Biochemist: The target is an antibiotic biosynthesis monooxygenase from Peptoniphilus: MKFFTRKILTKENYNKALELLKELRDKSRLEQGCIYYDLYSDVDSPYTIIINEEWENLEFQQKHTQSEHFKRIVPLVAELVKEKSPLIRFDELKEIK

The starting binder is a nanobody, numbered sequentially: QVQLQESGGGLVQAGGSLRLSCAASGRTSSIFDMGWFRQAPGKEREFVAAIDWIDGSTNYADSVKGRFTISRDNAKNTVYLQMNSLKPEDTAVYYCAALVLYEIGDYDPYWGQGTQVTVSS

Co-folded model of the target and the binder:
Amino acid sequence: MKFFTRKILTKENYNKALELLKELRDKSRLEQGCIYYDLYSDVDSPYTIIINEEWENLEFQQKHTQSEHFKRIVPLVAELVKEKSPLIRFDELKEIK
Amino acid sequence: QVQLQESGGGLVQAGGSLRLSCAASGRTSSIFDMGWFRQAPGKEREFVAAIDWIDGSTNYADSVKGRFTISRDNAKNTVYLQMNSLKPEDTAVYYCAALVLYEIGDYDPYWGQGTQVTVSS
Repeated sequence: MKFFTRKILTKENYNKALELLKELRDKSRLEQGCIYYDLYSDVDSPYTIIINEEWENLEFQQKHTQSEHFKRIVPLVAELVKEKSPLIRFDELKEIK
Repeated sequence: QVQLQESGGGLVQAGGSLRLSCAASGRTSSIFDMGWFRQAPGKEREFVAAIDWIDGSTNYADSVKGRFTISRDNAKNTVYLQMNSLKPEDTAVYYCAALVLYEIGDYDPYWGQGTQVTVSS
């Protein structure tokens, strides 16, 4: 299961949020069921960090939301963001044969 | 909407104890985690403790392990922080936080107004 979200930040908050998100990434990558957890920049939206993550199933993603690093870091990042963005679930399009 | 109200802060001497409470009201059925953060003057807000609203598991910052205990009363939608062996460095505004599960969406926390804890030497 694949998830995407954007953290839209101010210039002042960007480096702090990036440090927090790097820790979240590194710890999330060690969780059971994490396929990937990646951070990207947005070339057209300065001070935006994109989170792209994949979990084997919804149970592992739910366990991720119960982790120490999630419960500690996510609220701290939320204090730094400029505006809300949705967490988007998506799947690859595949040909049906 | 979730609304959070902290109480129980105050002035206490080093080595003393305080018990903070945080009552949640509003649309509380989607709460999956509640916890405490703190912010000292001129410092960043930091994590203190959290409790899973479903299975009751707890997490603590290293600086408070063995001294602080988080607990819950689901019937009252209330979380407690028992703070023992308080030190001057525990002086901060303590904020209650609640994480809610919406369908597929961002997990933004709800925050209380904060309660001051002051530990005198």

Structural biologist: Every structure and binding effect here comes from computation, not laboratory measurement.

Biochemist: What does the first round's mutation, D52->E in the binder's CDR2, do?

Structural biologist: Predicted affinity falls sharply. D52 forms a salt bridge with target K71, but with glutamate the complex cannot be placed reliably. The charge is unchanged, so length may matter. The starting design remains the reference, our best so far.

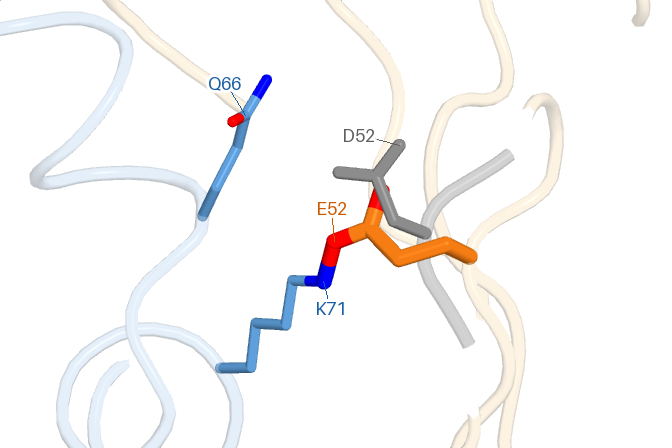
D52->E near target Q66 and K71, with the old side chain gray, the new one orange and target residues blue. Here and below, any dashes link polar atoms that lie close in one sampled model; the text follows the consensus of the predictions, so the two can differ.

Biochemist: What about F32->Q in CDR1, with I104->D and G105->F in CDR3?

Structural biologist: Predicted affinity rises, making this the reference. The binder shifts, and Q32 gives up phenylalanine's contact with target T65. Position 104 leaves target R89, while F105 settles against target F3, L87 and R89, its backbone hydrogen-bonding to target Q61. The ring plausibly covers surface that glycine cannot, but no mutation can be credited alone.

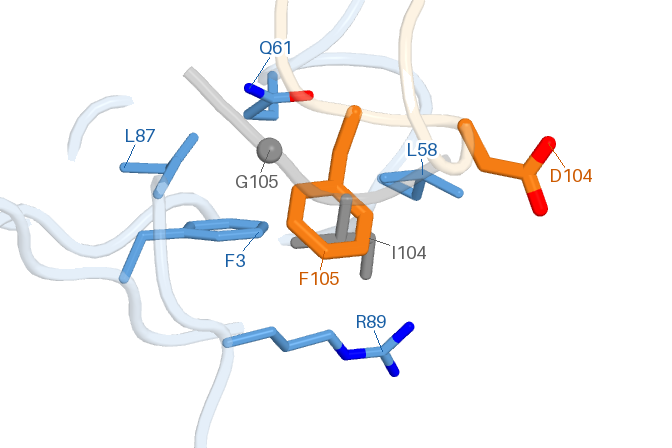
G105->F and I104->D near target F3, L58, Q61, L87 and R89, with the old binder laid onto the new pose.

Biochemist: And D106->E, also in CDR3?

Structural biologist: That lowers predicted affinity. Glutamate keeps aspartate's hydrogen bond to the backbone of target L87 and reaches target P86, but binder F105 loses contact with L87. The longer side chain may displace its neighbor.

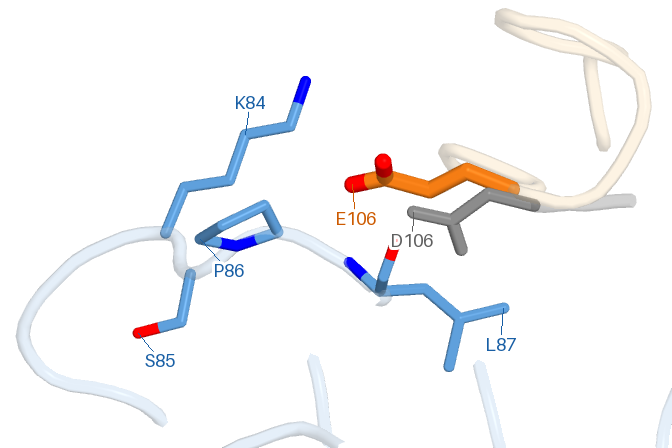
D106->E beside target K84, P86 and L87.

Biochemist: How does P109->V fare, later in that loop?

Structural biologist: Predicted affinity goes up, and V109 joins the reference. Like proline, it rests on target P75 and A78. Binder D106 gains a salt bridge with target K84, though F105 loses its backbone hydrogen bond. Removing proline's constraint may let the loop settle differently.

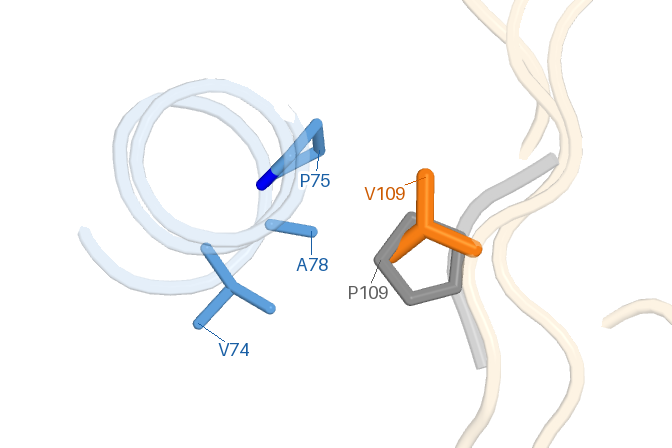
P109->V beside target V74, P75 and A78.

Biochemist: What happens with N59->S in CDR2?

Structural biologist: Predicted affinity holds about level, so the reference stays. Asparagine lies against target E68 and the shorter serine only grazes it, suggesting that this contact contributes little.

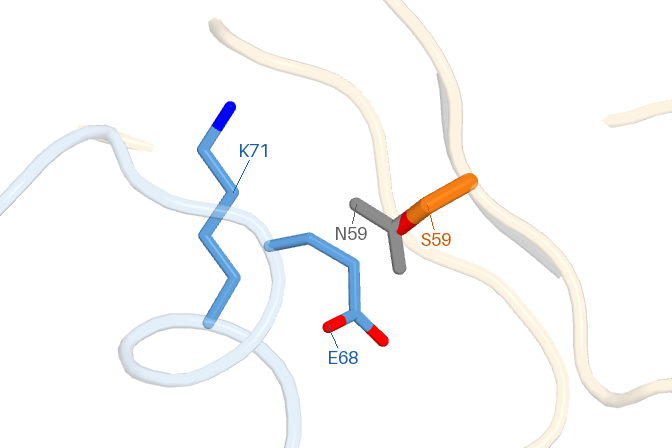
N59->S near target E68 and K71.

Biochemist: What does D106->P do?

Structural biologist: It brings a steep fall in predicted affinity. Proline still touches target L87, but loses the hydrogen bond to its backbone, the salt bridge with target K84 and the contact with target P86. It has no charged or polar side chain to replace aspartate's.

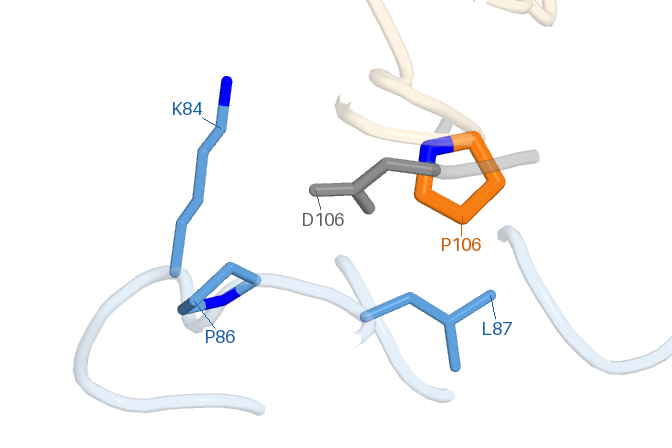
D106->P beside target K84, P86 and L87.

Biochemist: And D106->F?

Structural biologist: Again, predicted affinity falls a long way. Phenylalanine also retains only the contact with target L87. Together with the glutamate result, this suggests the spot suits a short acid better than added bulk.

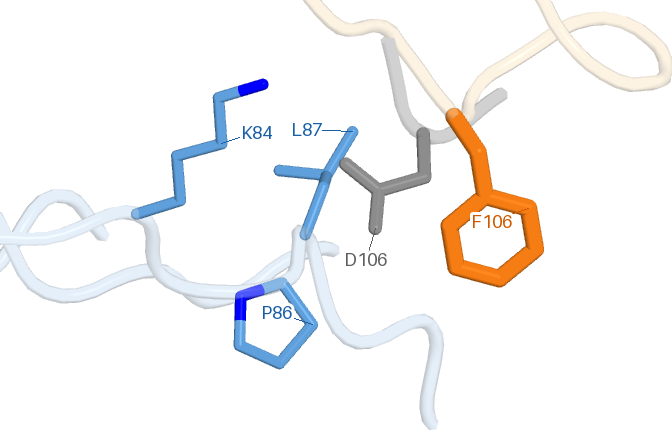
D106->F beside target K84, P86 and L87.

Biochemist: What comes of D104->N with V109->F?

Structural biologist: Predicted affinity drops heavily. Neither residue at 104 holds a steady contact. F109 trades target A78 for V74, and the binder's framework W111 comes away from target E79. The ring may be too large, though the lost charge at 104 could also matter.

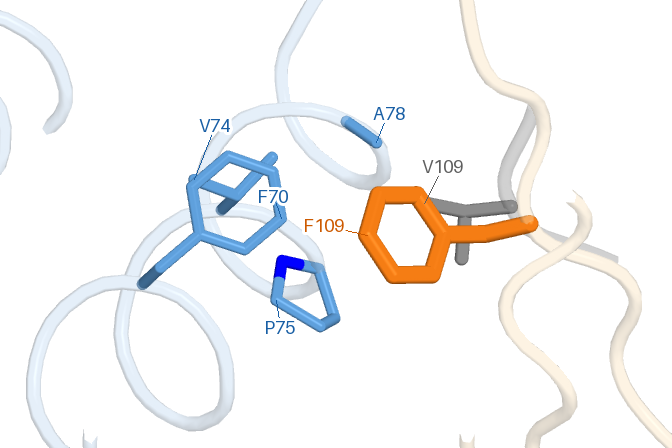
V109->F among target F70, V74, P75 and A78.

Biochemist: And V109->Y alone?

Structural biologist: The fall in predicted affinity is large. Tyrosine likewise leaves target A78 for V74, while binder D106 stops resting on target P86 and L87. An aromatic ring against this helix seems to disturb the rest of CDR3.

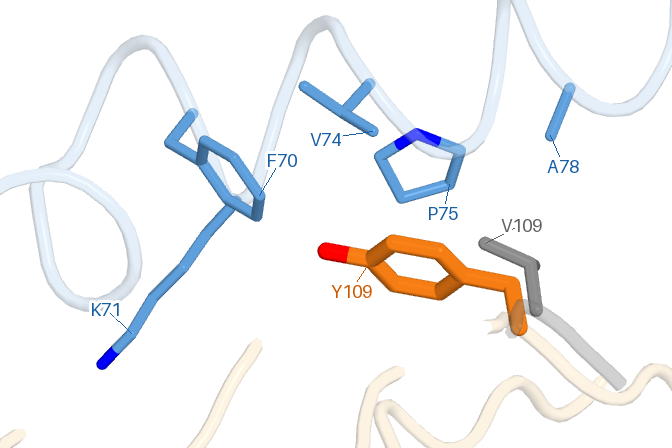
V109->Y among target F70, V74, P75 and A78.

Biochemist: What about Y107->L in CDR3?

Structural biologist: Predicted affinity falls. Tyrosine lies against target F70 and V74 and hydrogen-bonds to target K7. Leucine lacks the hydroxyl and only brushes that hydrophobic pair, and binder D106 loses its hold on target L87. Tyrosine's reach probably helps seat the loop.

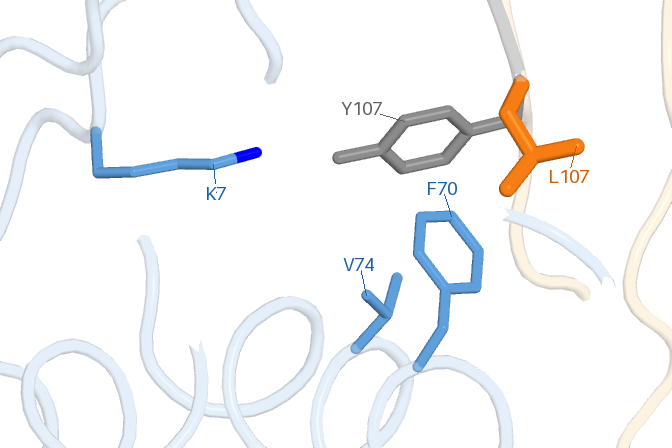
Y107->L near target K7, F70 and V74.

Biochemist: How do D33->K in CDR1 and F105->R do together?

Structural biologist: Predicted affinity plunges, and no dependable arrangement emerges. In the reference, D33 pairs with target K71, and F105 lies along target L58, Q61 and Q62. Lysine might repel K71, and arginine might suit the ring's site poorly, but their effects cannot be separated.

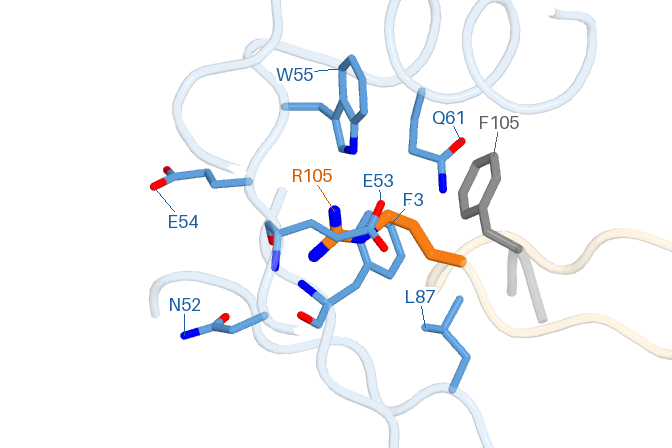
F105->R near target F3, Q61 and L87, with the variant laid onto the earlier design's pose.

Biochemist: And L99->I with E103->S, both in CDR3?

Structural biologist: Predicted affinity rises, and both enter the reference. I99 keeps leucine's contact with target F70 and adds P75, while neither residue at 103 engages steadily. Binder Y102 now hydrogen-bonds to target K84, and binder D104 engages target L58 and Q62, though binder D33 and D106 lose their salt bridges. Isoleucine may fit more snugly, but either mutation could be responsible.

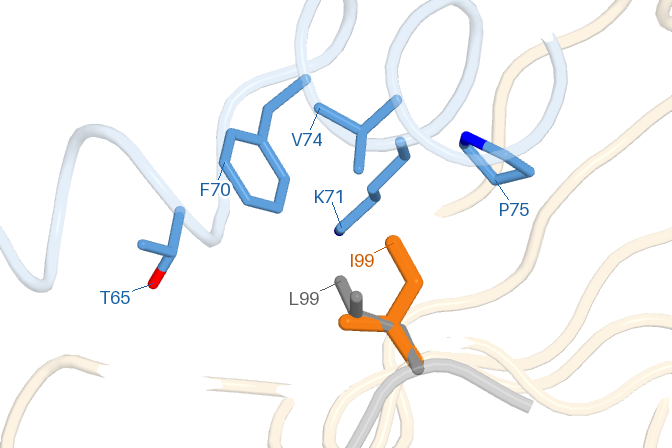
L99->I near target F70, V74 and P75.

Biochemist: What does D104->P with V109->P give?

Structural biologist: A large fall in predicted affinity. P109 touches the same target residues as valine. P104 stays against target L58 but loses the backbone hydrogen bond to target Q62, and binder Y102 releases target K84. Proline stiffens a loop and lacks a backbone NH, so either mutation could hurt.

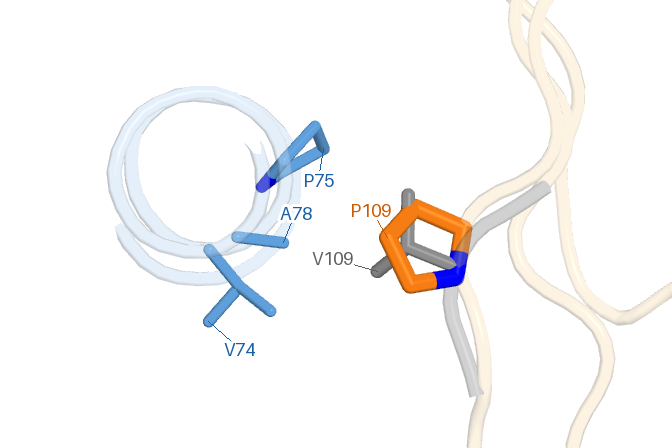
V109->P beside target V74, P75 and A78.

Biochemist: And Y102->I with D106->Y?

Structural biologist: Predicted affinity is much lower. Isoleucine cannot make tyrosine's hydrogen bond to target K84, and Y106 touches target P86 instead of bonding to the target's L87 backbone. That fits the other replacements at 106, without isolating the cause.

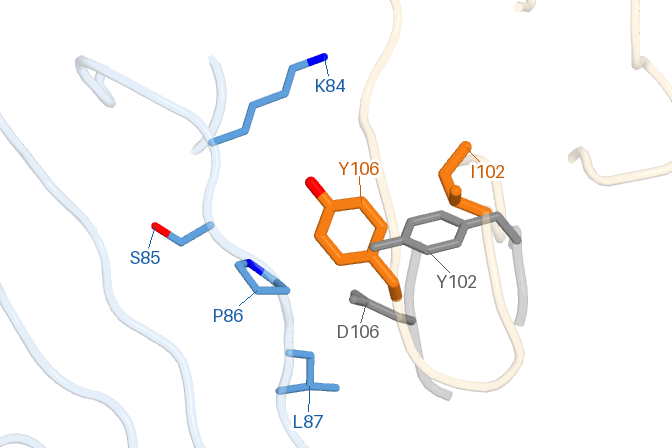
D106->Y and Y102->I near target K84, P86 and L87.

Biochemist: How about V109->M?

Structural biologist: Predicted affinity falls steeply. The binder's placement becomes uncertain, so contacts cannot explain it. As with the aromatic rings, the space by target P75 and A78 may be too tight for anything much longer than valine.

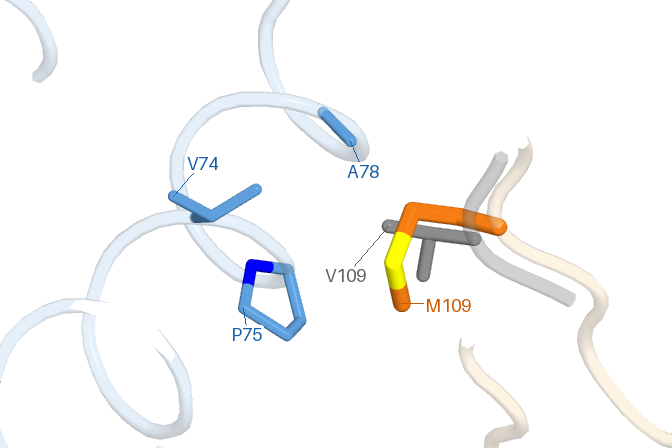
V109->M beside target V74, P75 and A78.

Biochemist: What does F105->W do?

Structural biologist: Predicted affinity is essentially unchanged, and F105 stays. Tryptophan keeps the contacts with target F3, Q61, L87 and R89, adding target L58 and a hydrogen bond to the L87 backbone. The site seems to accept a larger ring without rewarding it.

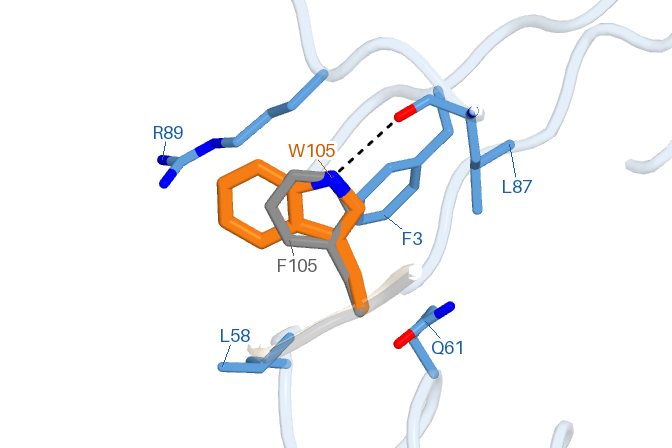
F105->W among target F3, L58, Q61, L87 and R89.

Biochemist: And A50->Q in CDR2?

Structural biologist: There is no real change in predicted affinity, so the reference stands. Glutamine leans on target K71, which alanine only skims, and binder D33 regains its salt bridge there. Binder Q32 loses its packing against target T65, perhaps offsetting those gains.

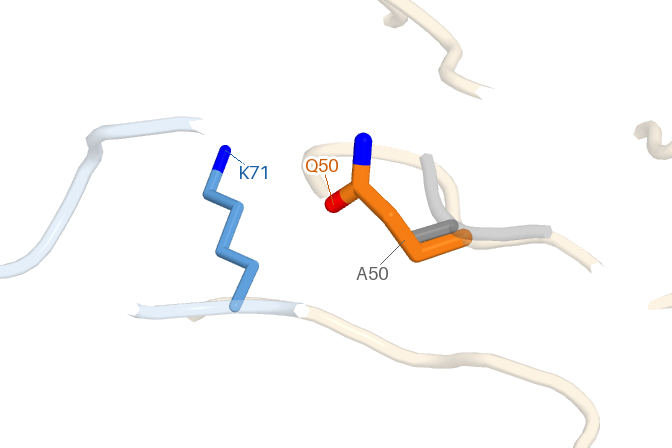
A50->Q beside target K71.

Biochemist: What about Q32->Y with F105->G?

Structural biologist: Predicted affinity goes down. Q32 hydrogen-bonds to the side chain and backbone of target T65, whereas tyrosine only rests on target Q66. Glycine keeps the backbone bond to target Q61 but leaves target F3, L87 and R89 without the ring. Either loss could explain it.

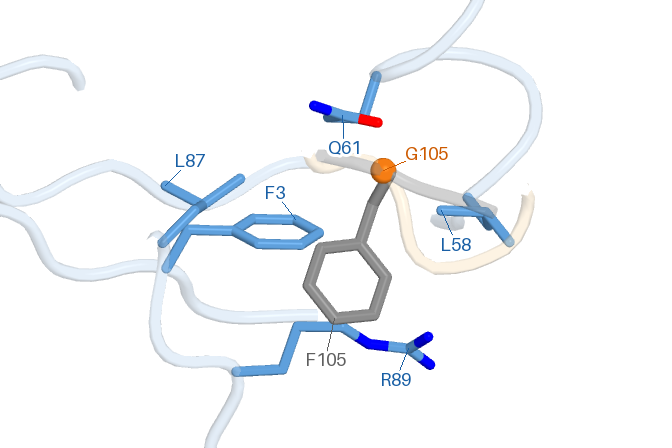
F105->G near target F3, L58, Q61, L87 and R89.

Biochemist: And S57->K in CDR2, with F105->S and Y107->R?

Structural biologist: Together they cut predicted affinity sharply. Position 57 loses its faint contact with target K71, S105 only grazes target L87, and R107 keeps target F70 but loses V74. Removing both rings probably costs hydrophobic packing, and the added positive charges may sit badly near the target's lysines.

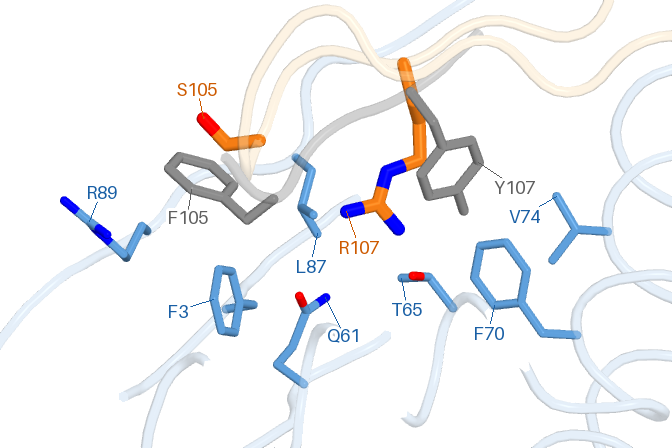
Y107->R and F105->S near target F3, F70, V74, L87 and R89.

Biochemist: Which design comes out best overall?

Structural biologist: The one carrying F32->Q, L99->I, E103->S, I104->D, G105->F and P109->V. Its predicted affinity is far above the starting design's, and its interface is modelled with confidence.

Its sequence is: QVQLQESGGGLVQAGGSLRLSCAASGRTSSIQDMGWFRQAPGKEREFVAAIDWIDGSTNYADSVKGRFTISRDNAKNTVYLQMNSLKPEDTAVYYCAAIVLYSDFDYDVYWGQGTQVTVSS

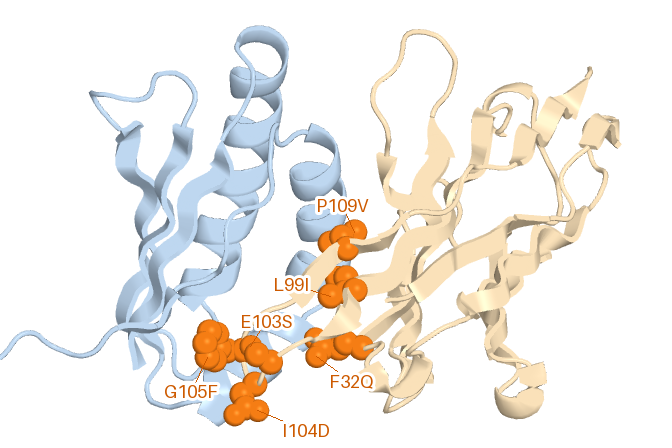
The final complex, with the target pale blue, the binder pale orange and side chains that differ from the start as orange spheres.

Biochemist: So what does this target want from a binder?

Structural biologist: The predictions favor a CDR3 that combines hydrophobic packing with well-placed polar groups. That means an aromatic ring at 105 against target F3, L87 and R89, tyrosine at 107 against target F70 and V74, and compact valine at 109 against target P75 and A78. Short aspartates are preferred at 106, by the target's L87 backbone, and at 52, by target K71.

Binder Q32, I99, Y102 and D104 also make contacts, but were only changed in combinations. Binder D108 and the framework's F37, E44, R45, F47 and W111 contribute contacts that no round tests. Positions 50 and 59 tolerate the mutations tried.

The predictions argue against lengthening the acids at 52 and 106, removing the acid at 106, or putting bulk at 109. Combinations that add prolines to CDR3, or swap its rings for positive charges, also fare poorly.